Mutations in a minibinder against a Campylobacterales cation transporter

The target was a cation transporter from Campylobacterales.

Target sequence, possibly a single domain: MIKTEDIINIAGYFTIIAHTPGRLRVRVNPKIKNESENISIEDIENLPSKINGIKNIKINKIVASVTITYDPHVFKPQVWEDLINKQNLDEITEIINNLAKEVM

Starting binder sequence: SEEEELEPAALDAFIDAMDSAQDRYEASGDLEELARAIEAVFDYFERIFESLGFESAYEQQREYYEAYQEWFRNN

Modelled complex:
Amino acid sequence: MIKTEDIINIAGYFTIIAHTPGRLRVRVNPKIKNESENISIEDIENLPSKINGIKNIKINKIVASVTITYDPHVFKPQVWEDLINKQNLDEITEIINNLAKEVM
Amino acid sequence: SEEEELEPAALDAFIDAMDSAQDRYEASGDLEELARAIEAVFDYFERIFESLGFESAYEQQREYYEAYQEWFRNN
Repeated sequence: MIKTEDIINIAGYFTIIAHTPGRLRVRVNPKIKNESENISIEDIENLPSKINGIKNIKINKIVASVTITYDPHVFKPQVWEDLINKQNLDEITEIINNLAKEVM
Repeated sequence: SEEEELEPAALDAFIDAMDSAQDRYEASGDLEELARAIEAVFDYFERIFESLGFESAYEQQREYYEAYQEWFRNN
């Protein structure tokens, strides 16, 4: 089961390619393979069912891109920016934990 | 700046082209077609990145592609 700490760790390997409200595309640093025993591609693909506000995740395995479609009224765009840039992580952790509880 | 905006847009377009190649492969199962599509995308965008002055960004895409092929083979 994926935890919020795991999401934060994964996001540290992301570089934003394009971001508009509701659509985020990132490139994944290949060093993420050091985390592969803890987090699988399937875990990432299952995030829409685990985190309120995430609608769809498309992974391009050719070039390691991840395109995330989300509801910007539920999952605010700035939360993505803060998560990936490692800013306000205590607040971000609380927000993600609350969004995970809302799927229950 | 305009140059900073052009590099992200070129990279986004490159990834769009690779998304299309992956989608066609998922629908057809034709691995040889996928291999040809990947090389065609790299060939096309090599010229674009070079013309825009983003040669290092192009070379980085090649390095990532090779690293990801190894990673996906082992996982």

All structures and binding outcomes described here were predicted by computation, and none was measured.

(1) The first variant changed binder proline 8 to glutamate and tryptophan 71 to tyrosine. Pro8 had no steady contact, whereas Trp71 lay against target Ile32 and Lys33. The pair was predicted to strengthen binding and became the baseline. Glu8 grazed target Ile17, and Tyr71 retained only target Lys33. These sparse contacts did not explain the gain.

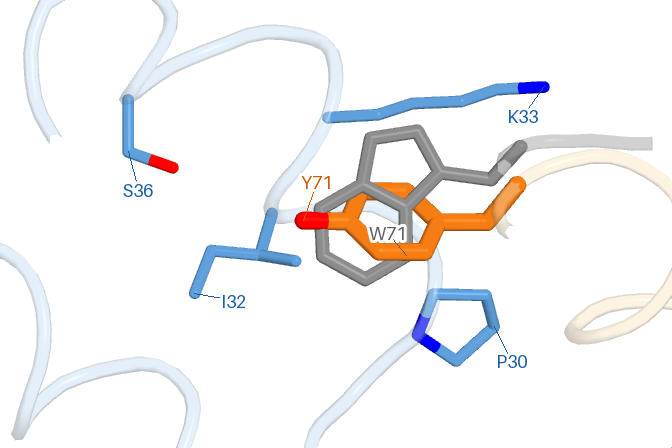
Tryptophan 71 to tyrosine, with the old side chain in gray, the new one in orange, and target Pro30, Ile32, Lys33 and Ser36 in blue. The close-ups each come from a single predicted structure, whose polar contacts are dashed; the discussion ignores those that don't recur across predictions.

(2) Glutamine 22 to asparagine was combined with tyrosine 68 to phenylalanine. Gln22 had hydrogen-bonded to the target backbone at Ile59 and Lys61, and Tyr68 had done so at Val28. Predicted binding was weaker, and the baseline stood. Asn22 rested against target Ile62, and Phe68 against target Pro30 and Ala64. The shorter amide and the missing hydroxyl both gave up backbone hydrogen bonds, so either could have been responsible.

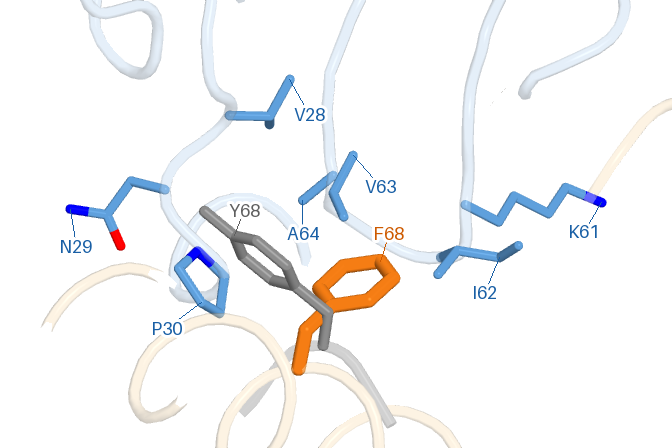
Tyrosine 68 to phenylalanine, with target Val28 to Pro30 and Lys61 to Ala64.

(3) Serine 56 to arginine altered a position in the binder's third helix that had no stable target contact. Predicted binding was essentially unchanged, and the mutation was not kept. The arginine found no partner either, which probably explained its lack of effect.

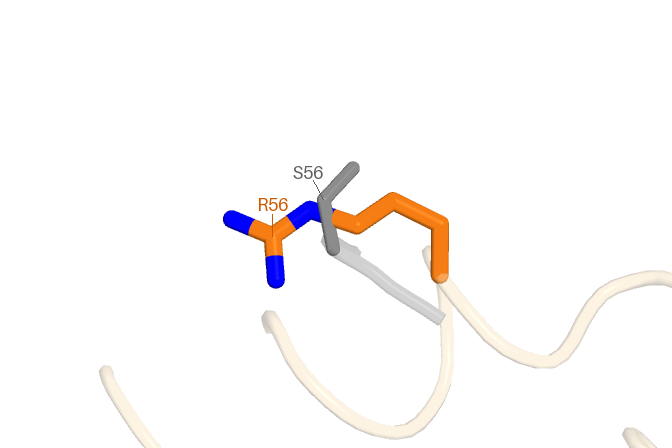
Serine 56 to arginine, with no target residue near enough to draw.

(4) Isoleucine 15 to tyrosine replaced a first-helix residue that touched target Arg25, Val63 and Ser65. The result was a large predicted gain, and this variant became the baseline. Tyr15 kept those partners and also reached target Ile17, suggesting that its ring covered the face of the strands more fully. Along the same helix, Glu8 gained a hydrogen bond to the backbone of target His19, Asp12 met target Ala18, and Asp16 formed a salt bridge with target Arg23. Binder Phe14 left target Val63, and Tyr68 lost its bond to target Val28.

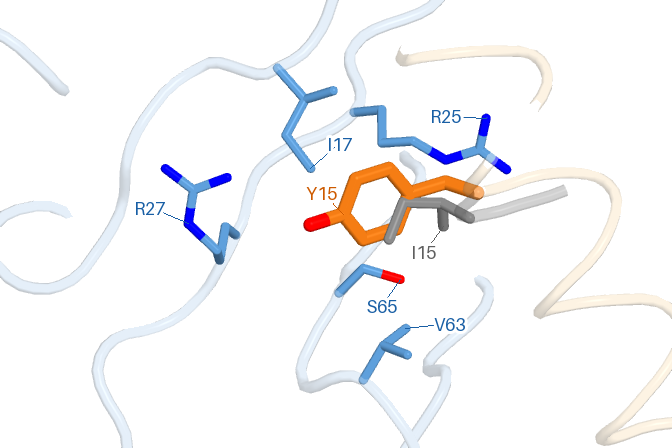
Isoleucine 15 to tyrosine, with target Ile17, Arg25, Arg27, Val63 and Ser65.

(5) The next variant carried glutamine 60 to phenylalanine and tyrosine 68 to phenylalanine. Gln60 had no regular partner, while Tyr68 now lay against target Pro30 and Lys61 to Ala64, hydrogen-bonding to the Lys61 backbone. The mutations were predicted to weaken binding and were set aside. Phe60 reached target Arg27, but Phe68 lost target Lys61 and Val63. A looser hold on this loop may have outweighed the new contact.

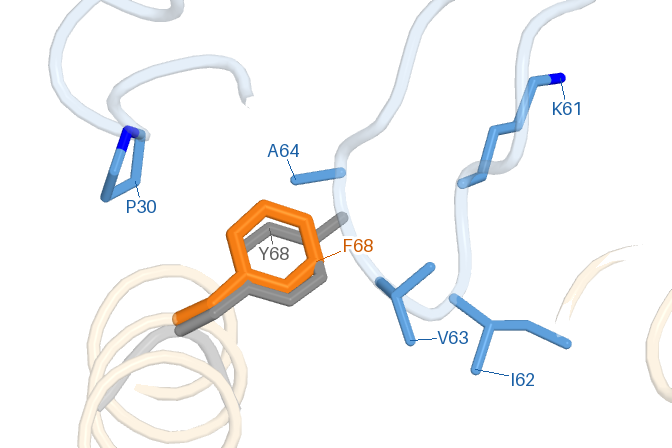
Tyrosine 68 to phenylalanine, with target Pro30 and Lys61 to Ala64.

(6) Glutamine 60 to phenylalanine and tyrosine 68 to phenylalanine were then joined by alanine 67 to asparagine. Of the original residues, only Tyr68 consistently touched the target, at Pro30 and Lys61 to Ala64. Predicted binding was again weaker than for the baseline, which was retained. Both phenylalanines behaved as before, Asn67 engaged nothing, and binder Gln61 lost its hydrogen bond to target Arg27. The asparagine apparently offered no compensation.

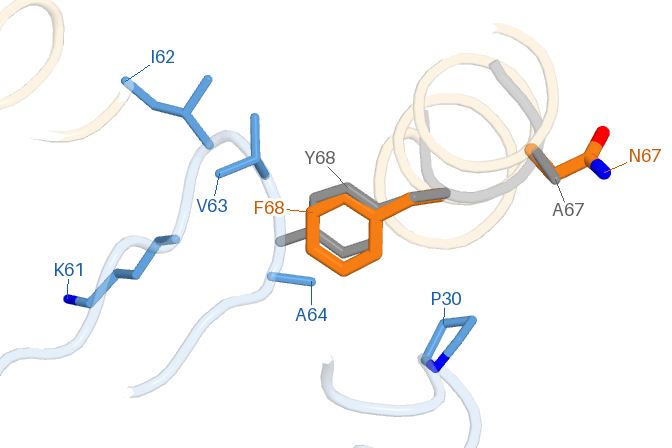
Tyrosine 68 to phenylalanine and alanine 67 to asparagine, with target Pro30 and Lys61 to Ala64.

(7) Aspartate 12 to tyrosine was paired with glutamine 61 to tyrosine. Asp12 had formed salt bridges with target Arg23 and Arg25, and Gln61 had hydrogen-bonded to target Arg27. A large predicted loss followed, and neither mutation was kept. The variant could not be placed reliably on the target, so its contacts were unknown. Removing a carboxylate beside the arginines was a plausible cause, though added bulk at either site could also have interfered.

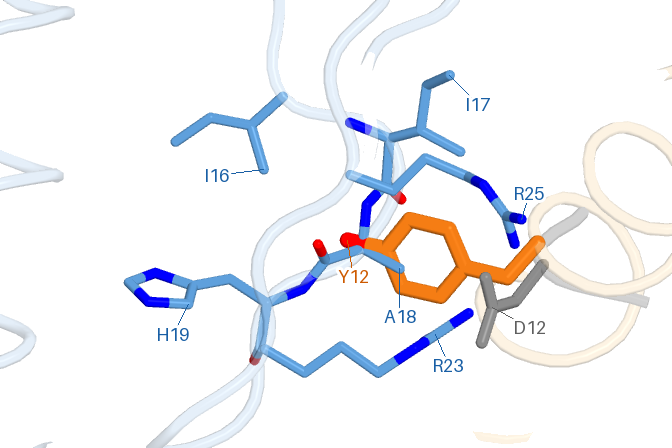
Aspartate 12 to tyrosine, overlaid on the baseline pose, with target Ile16 to His19, Arg23 and Arg25.

(8) Tyrosine 64 to alanine and alanine 67 to asparagine both fell in the third helix, where Tyr64 leaned on target Arg27 and Ala67 had no lasting contact. Predicted binding stayed about level, leaving the baseline in place. Ala64 now touched target Val63, and Asn67 touched target Val63 and Ala64. The ring at position 64 thus seemed dispensable, or its loss was offset by these contacts.

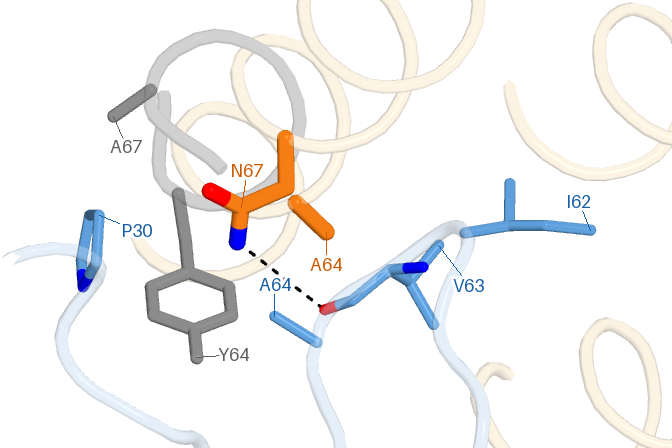
Tyrosine 64 to alanine and alanine 67 to asparagine, with the old binder overlaid on the new pose beside target Pro30 and Ile62 to Ala64.

(9) Aspartate 19 to glutamine accompanied tyrosine 64 to phenylalanine. Asp19 had made a salt bridge with target Arg25, touched Lys58 and hydrogen-bonded to Asn60, while Tyr64 contacted target Arg27. This variant was predicted to weaken binding and was dropped. Gln19 preserved the Lys58 and Asn60 interactions, and Phe64 still met Arg27. The missing salt bridge was therefore the likelier cause.

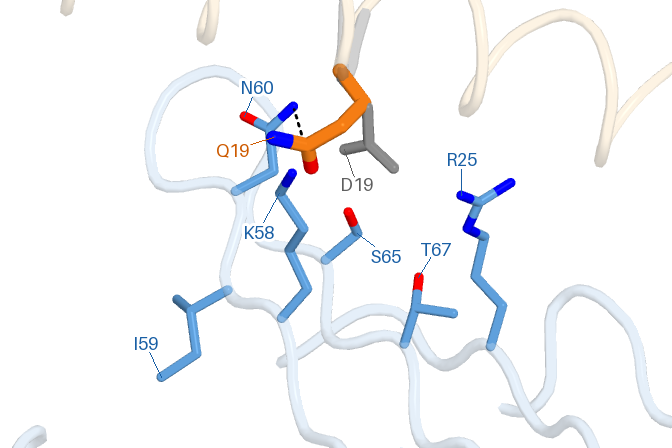
Aspartate 19 to glutamine, with target residues including Arg25, Lys58 and Asn60.

(10) Three mutations came together: aspartate 16 to tryptophan, tyrosine 65 to leucine and tyrosine 71 to aspartate. Asp16 had paired with target Arg23 and Arg25, Tyr65 had touched target Ile62, and Tyr71 had touched target Pro30 and Lys31. Predicted binding was far weaker, and the baseline remained. Trp16 only brushed Arg25, Leu65 shifted to target Val63, and Asp71 scarcely reached Pro30. Binder Tyr68 also lost target Lys61 and Ile62. Both charge pairing and packing appeared to suffer, so no single mutation could be blamed.

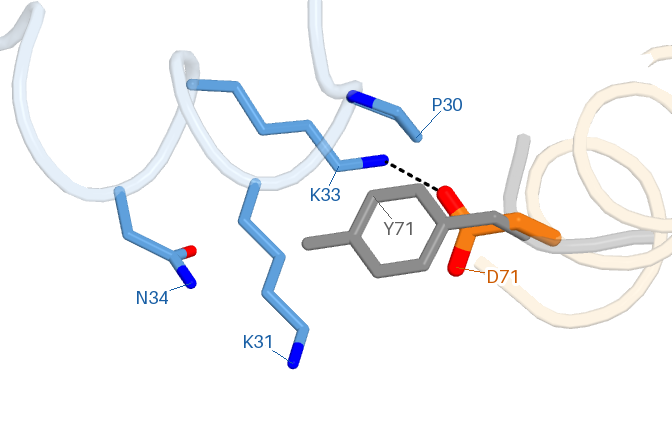
Tyrosine 71 to aspartate, with target Pro30, Lys31, Lys33 and Asn34.

(11) Tyrosine 65 to valine was made alone, replacing a ring that rested on target Ile62. It was predicted to weaken binding greatly and was discarded. Like the leucine before it, Val65 contacted target Val63 instead. Smaller aliphatic side chains probably could not reach Ile62, and valine's low helix propensity may have added to the cost.

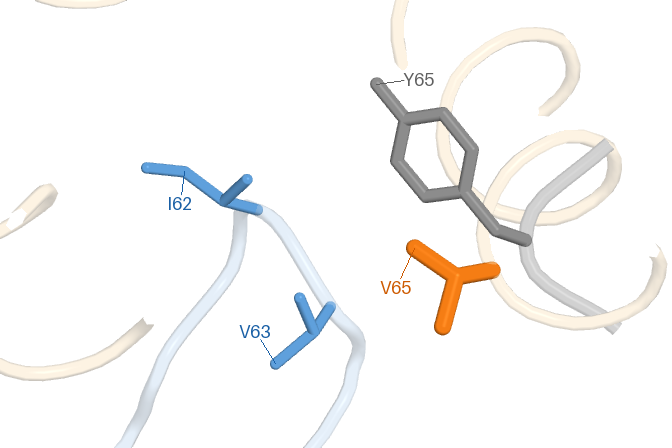
Tyrosine 65 to valine, with target Ile62 and Val63.

(12) Glutamate 8 to leucine was tested with tyrosine 68 to valine. Glu8 had touched target Ala18 and bonded to the His19 backbone, while Tyr68 spanned target Pro30 and Lys61 to Ala64. The predicted loss was large, and the baseline was unchanged. Leu8 merely skimmed target Ile17, and Val68 kept only target Pro30 and Ala64. Hydrophobicity alone seemed unable to replace the reach and hydrogen bonding of the original residues.

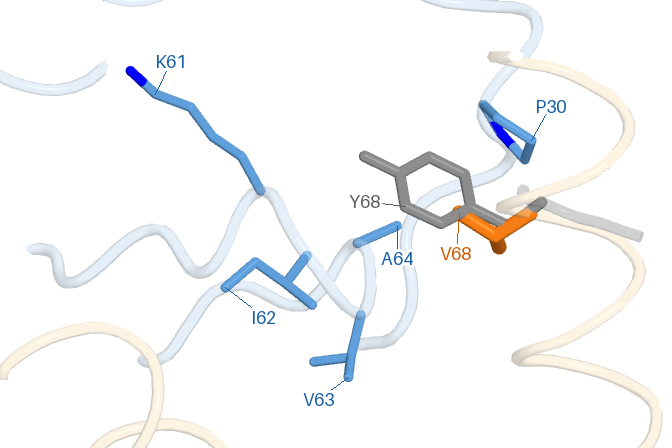
Tyrosine 68 to valine, with target Pro30 and Lys61 to Ala64.

(13) Another variant combined tyrosine 15 to glutamine, aspartate 19 to serine and tyrosine 68 to lysine. Tyr15 had covered target Ile17, Arg25, Val63 and Ser65; Asp19 had engaged target Arg25, Lys58 and Asn60; and Tyr68 had lined the target's Lys61 loop. Predicted binding was much weaker, so none was carried forward. No dependable arrangement of the complex emerged. Losing aromatic surface and an acid, while adding positive charge near a basic surface, may have been too disruptive.

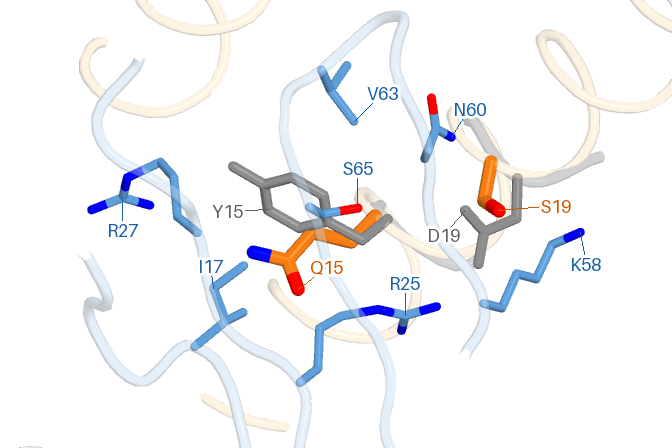
Tyrosine 15 to glutamine and aspartate 19 to serine, overlaid on the baseline pose, with target residues including Ile17, Arg25, Lys58, Asn60 and Val63.

(14) Serine 56 to arginine, glutamine 60 to phenylalanine and tyrosine 64 to alanine changed successive turns of the third helix. Only Tyr64 had a steady partner, target Arg27. Together they were predicted to strengthen binding, and all entered the baseline. Arg56 hydrogen-bonded to the backbone of target Ile16 and Ile17, Phe60 lay across target Thr15, Ile17 and Arg27, and Ala64 met target Val63. Binder Glu63 also reached Arg27, although Gln61 and Tyr68 lost their hydrogen bonds to target Arg27 and Lys61, respectively. Each mutation had appeared earlier without a gain, which suggested cooperation: removing the ring at position 64 may have let the helix settle where Arg56 and Phe60 could engage the strands.

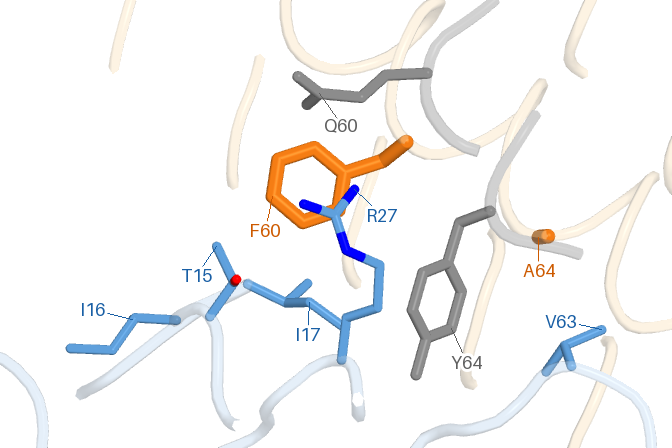
Tyrosine 64 to alanine and glutamine 60 to phenylalanine, with the old binder overlaid on the new pose beside target Thr15 to Ile17, Arg27 and Val63.

(15) Tyrosine 15 to aspartate was introduced with leucine 34 to methionine and tyrosine 71 to arginine. Tyr15 had contacted target Ile17, Arg25, Val63 and Ser65. Leu34, in the second helix, had touched target Ile62, and Tyr71 now lay on target Lys61 and Ile62. The variant showed a large predicted loss and was not adopted. Asp15 formed a salt bridge with Arg25 but lost its other partners, while Met34 retained Ile62 and Arg71 bonded to the Lys61 backbone. The new polar interactions probably could not make up for the lost aromatic packing.

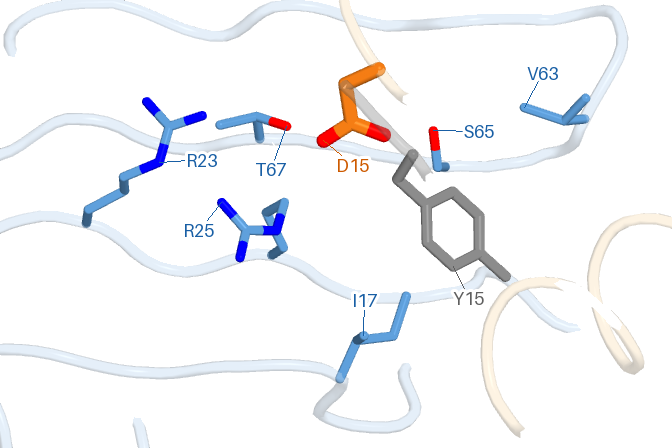
Tyrosine 15 to aspartate, with target residues including Ile17, Arg25, Val63 and Ser65.

(16) Aspartate 16 to leucine, aspartate 19 to asparagine and arginine 56 to proline were made together. Both aspartates had paired with target Arg25, Asp16 also with target Arg23, and Arg56 had bonded to the target backbone at Ile16 and Ile17. Predicted binding was weaker, and the baseline was kept. Leu16 and Pro56 made no persistent contact, and Asn19 held target Lys58 and Asn60 without the salt bridge. Lost charge pairing and backbone hydrogen bonds were both plausible causes.

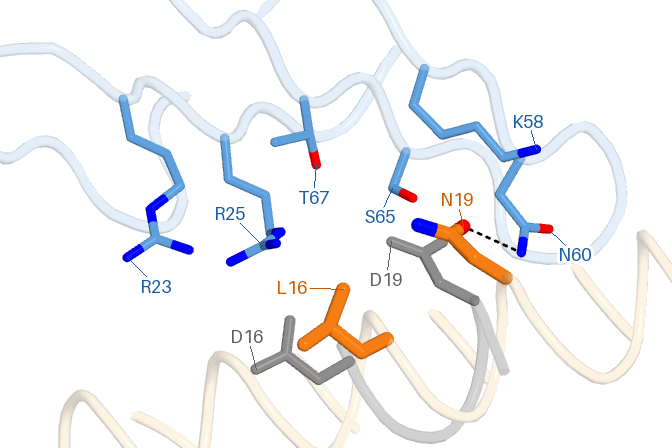
Aspartate 19 to asparagine and aspartate 16 to leucine, with target residues including Arg23, Arg25, Lys58 and Asn60.

The best design overall was variant 14, with far stronger predicted binding than the start. It carried Glu8, Tyr15, Arg56, Phe60, Ala64 and Tyr71.

Final binder sequence: SEEEELEEAALDAFYDAMDSAQDRYEASGDLEELARAIEAVFDYFERIFESLGFERAYEFQREAYEAYQEYFRNN

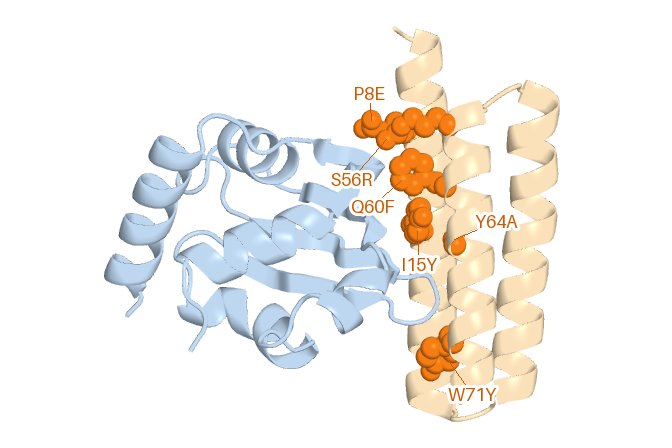
The final complex, with the target in pale blue, the binder in pale orange and side chains that differ from the start as orange spheres.

On the binder's first helix, the predictions favored tyrosine at position 15, spanning target Ile17, Arg25, Val63 and Ser65. Around it they favored aspartates at 12, 16 and 19, facing the target's Arg23 and Arg25 patch, and glutamine at 22, reaching the target backbone. The evidence for these polar positions came only from combined mutations.

On the third helix, they favored Arg56, Phe60 and a small residue at 64 as a set, with tyrosines at 68 and 71 against the target loop around Ile62. Binder Tyr65 also appeared worth keeping, although it was not among the final contacts. The predictions argued against neutralizing the aspartates or exchanging the tyrosines at 15, 65 and 68 for smaller or charged side chains.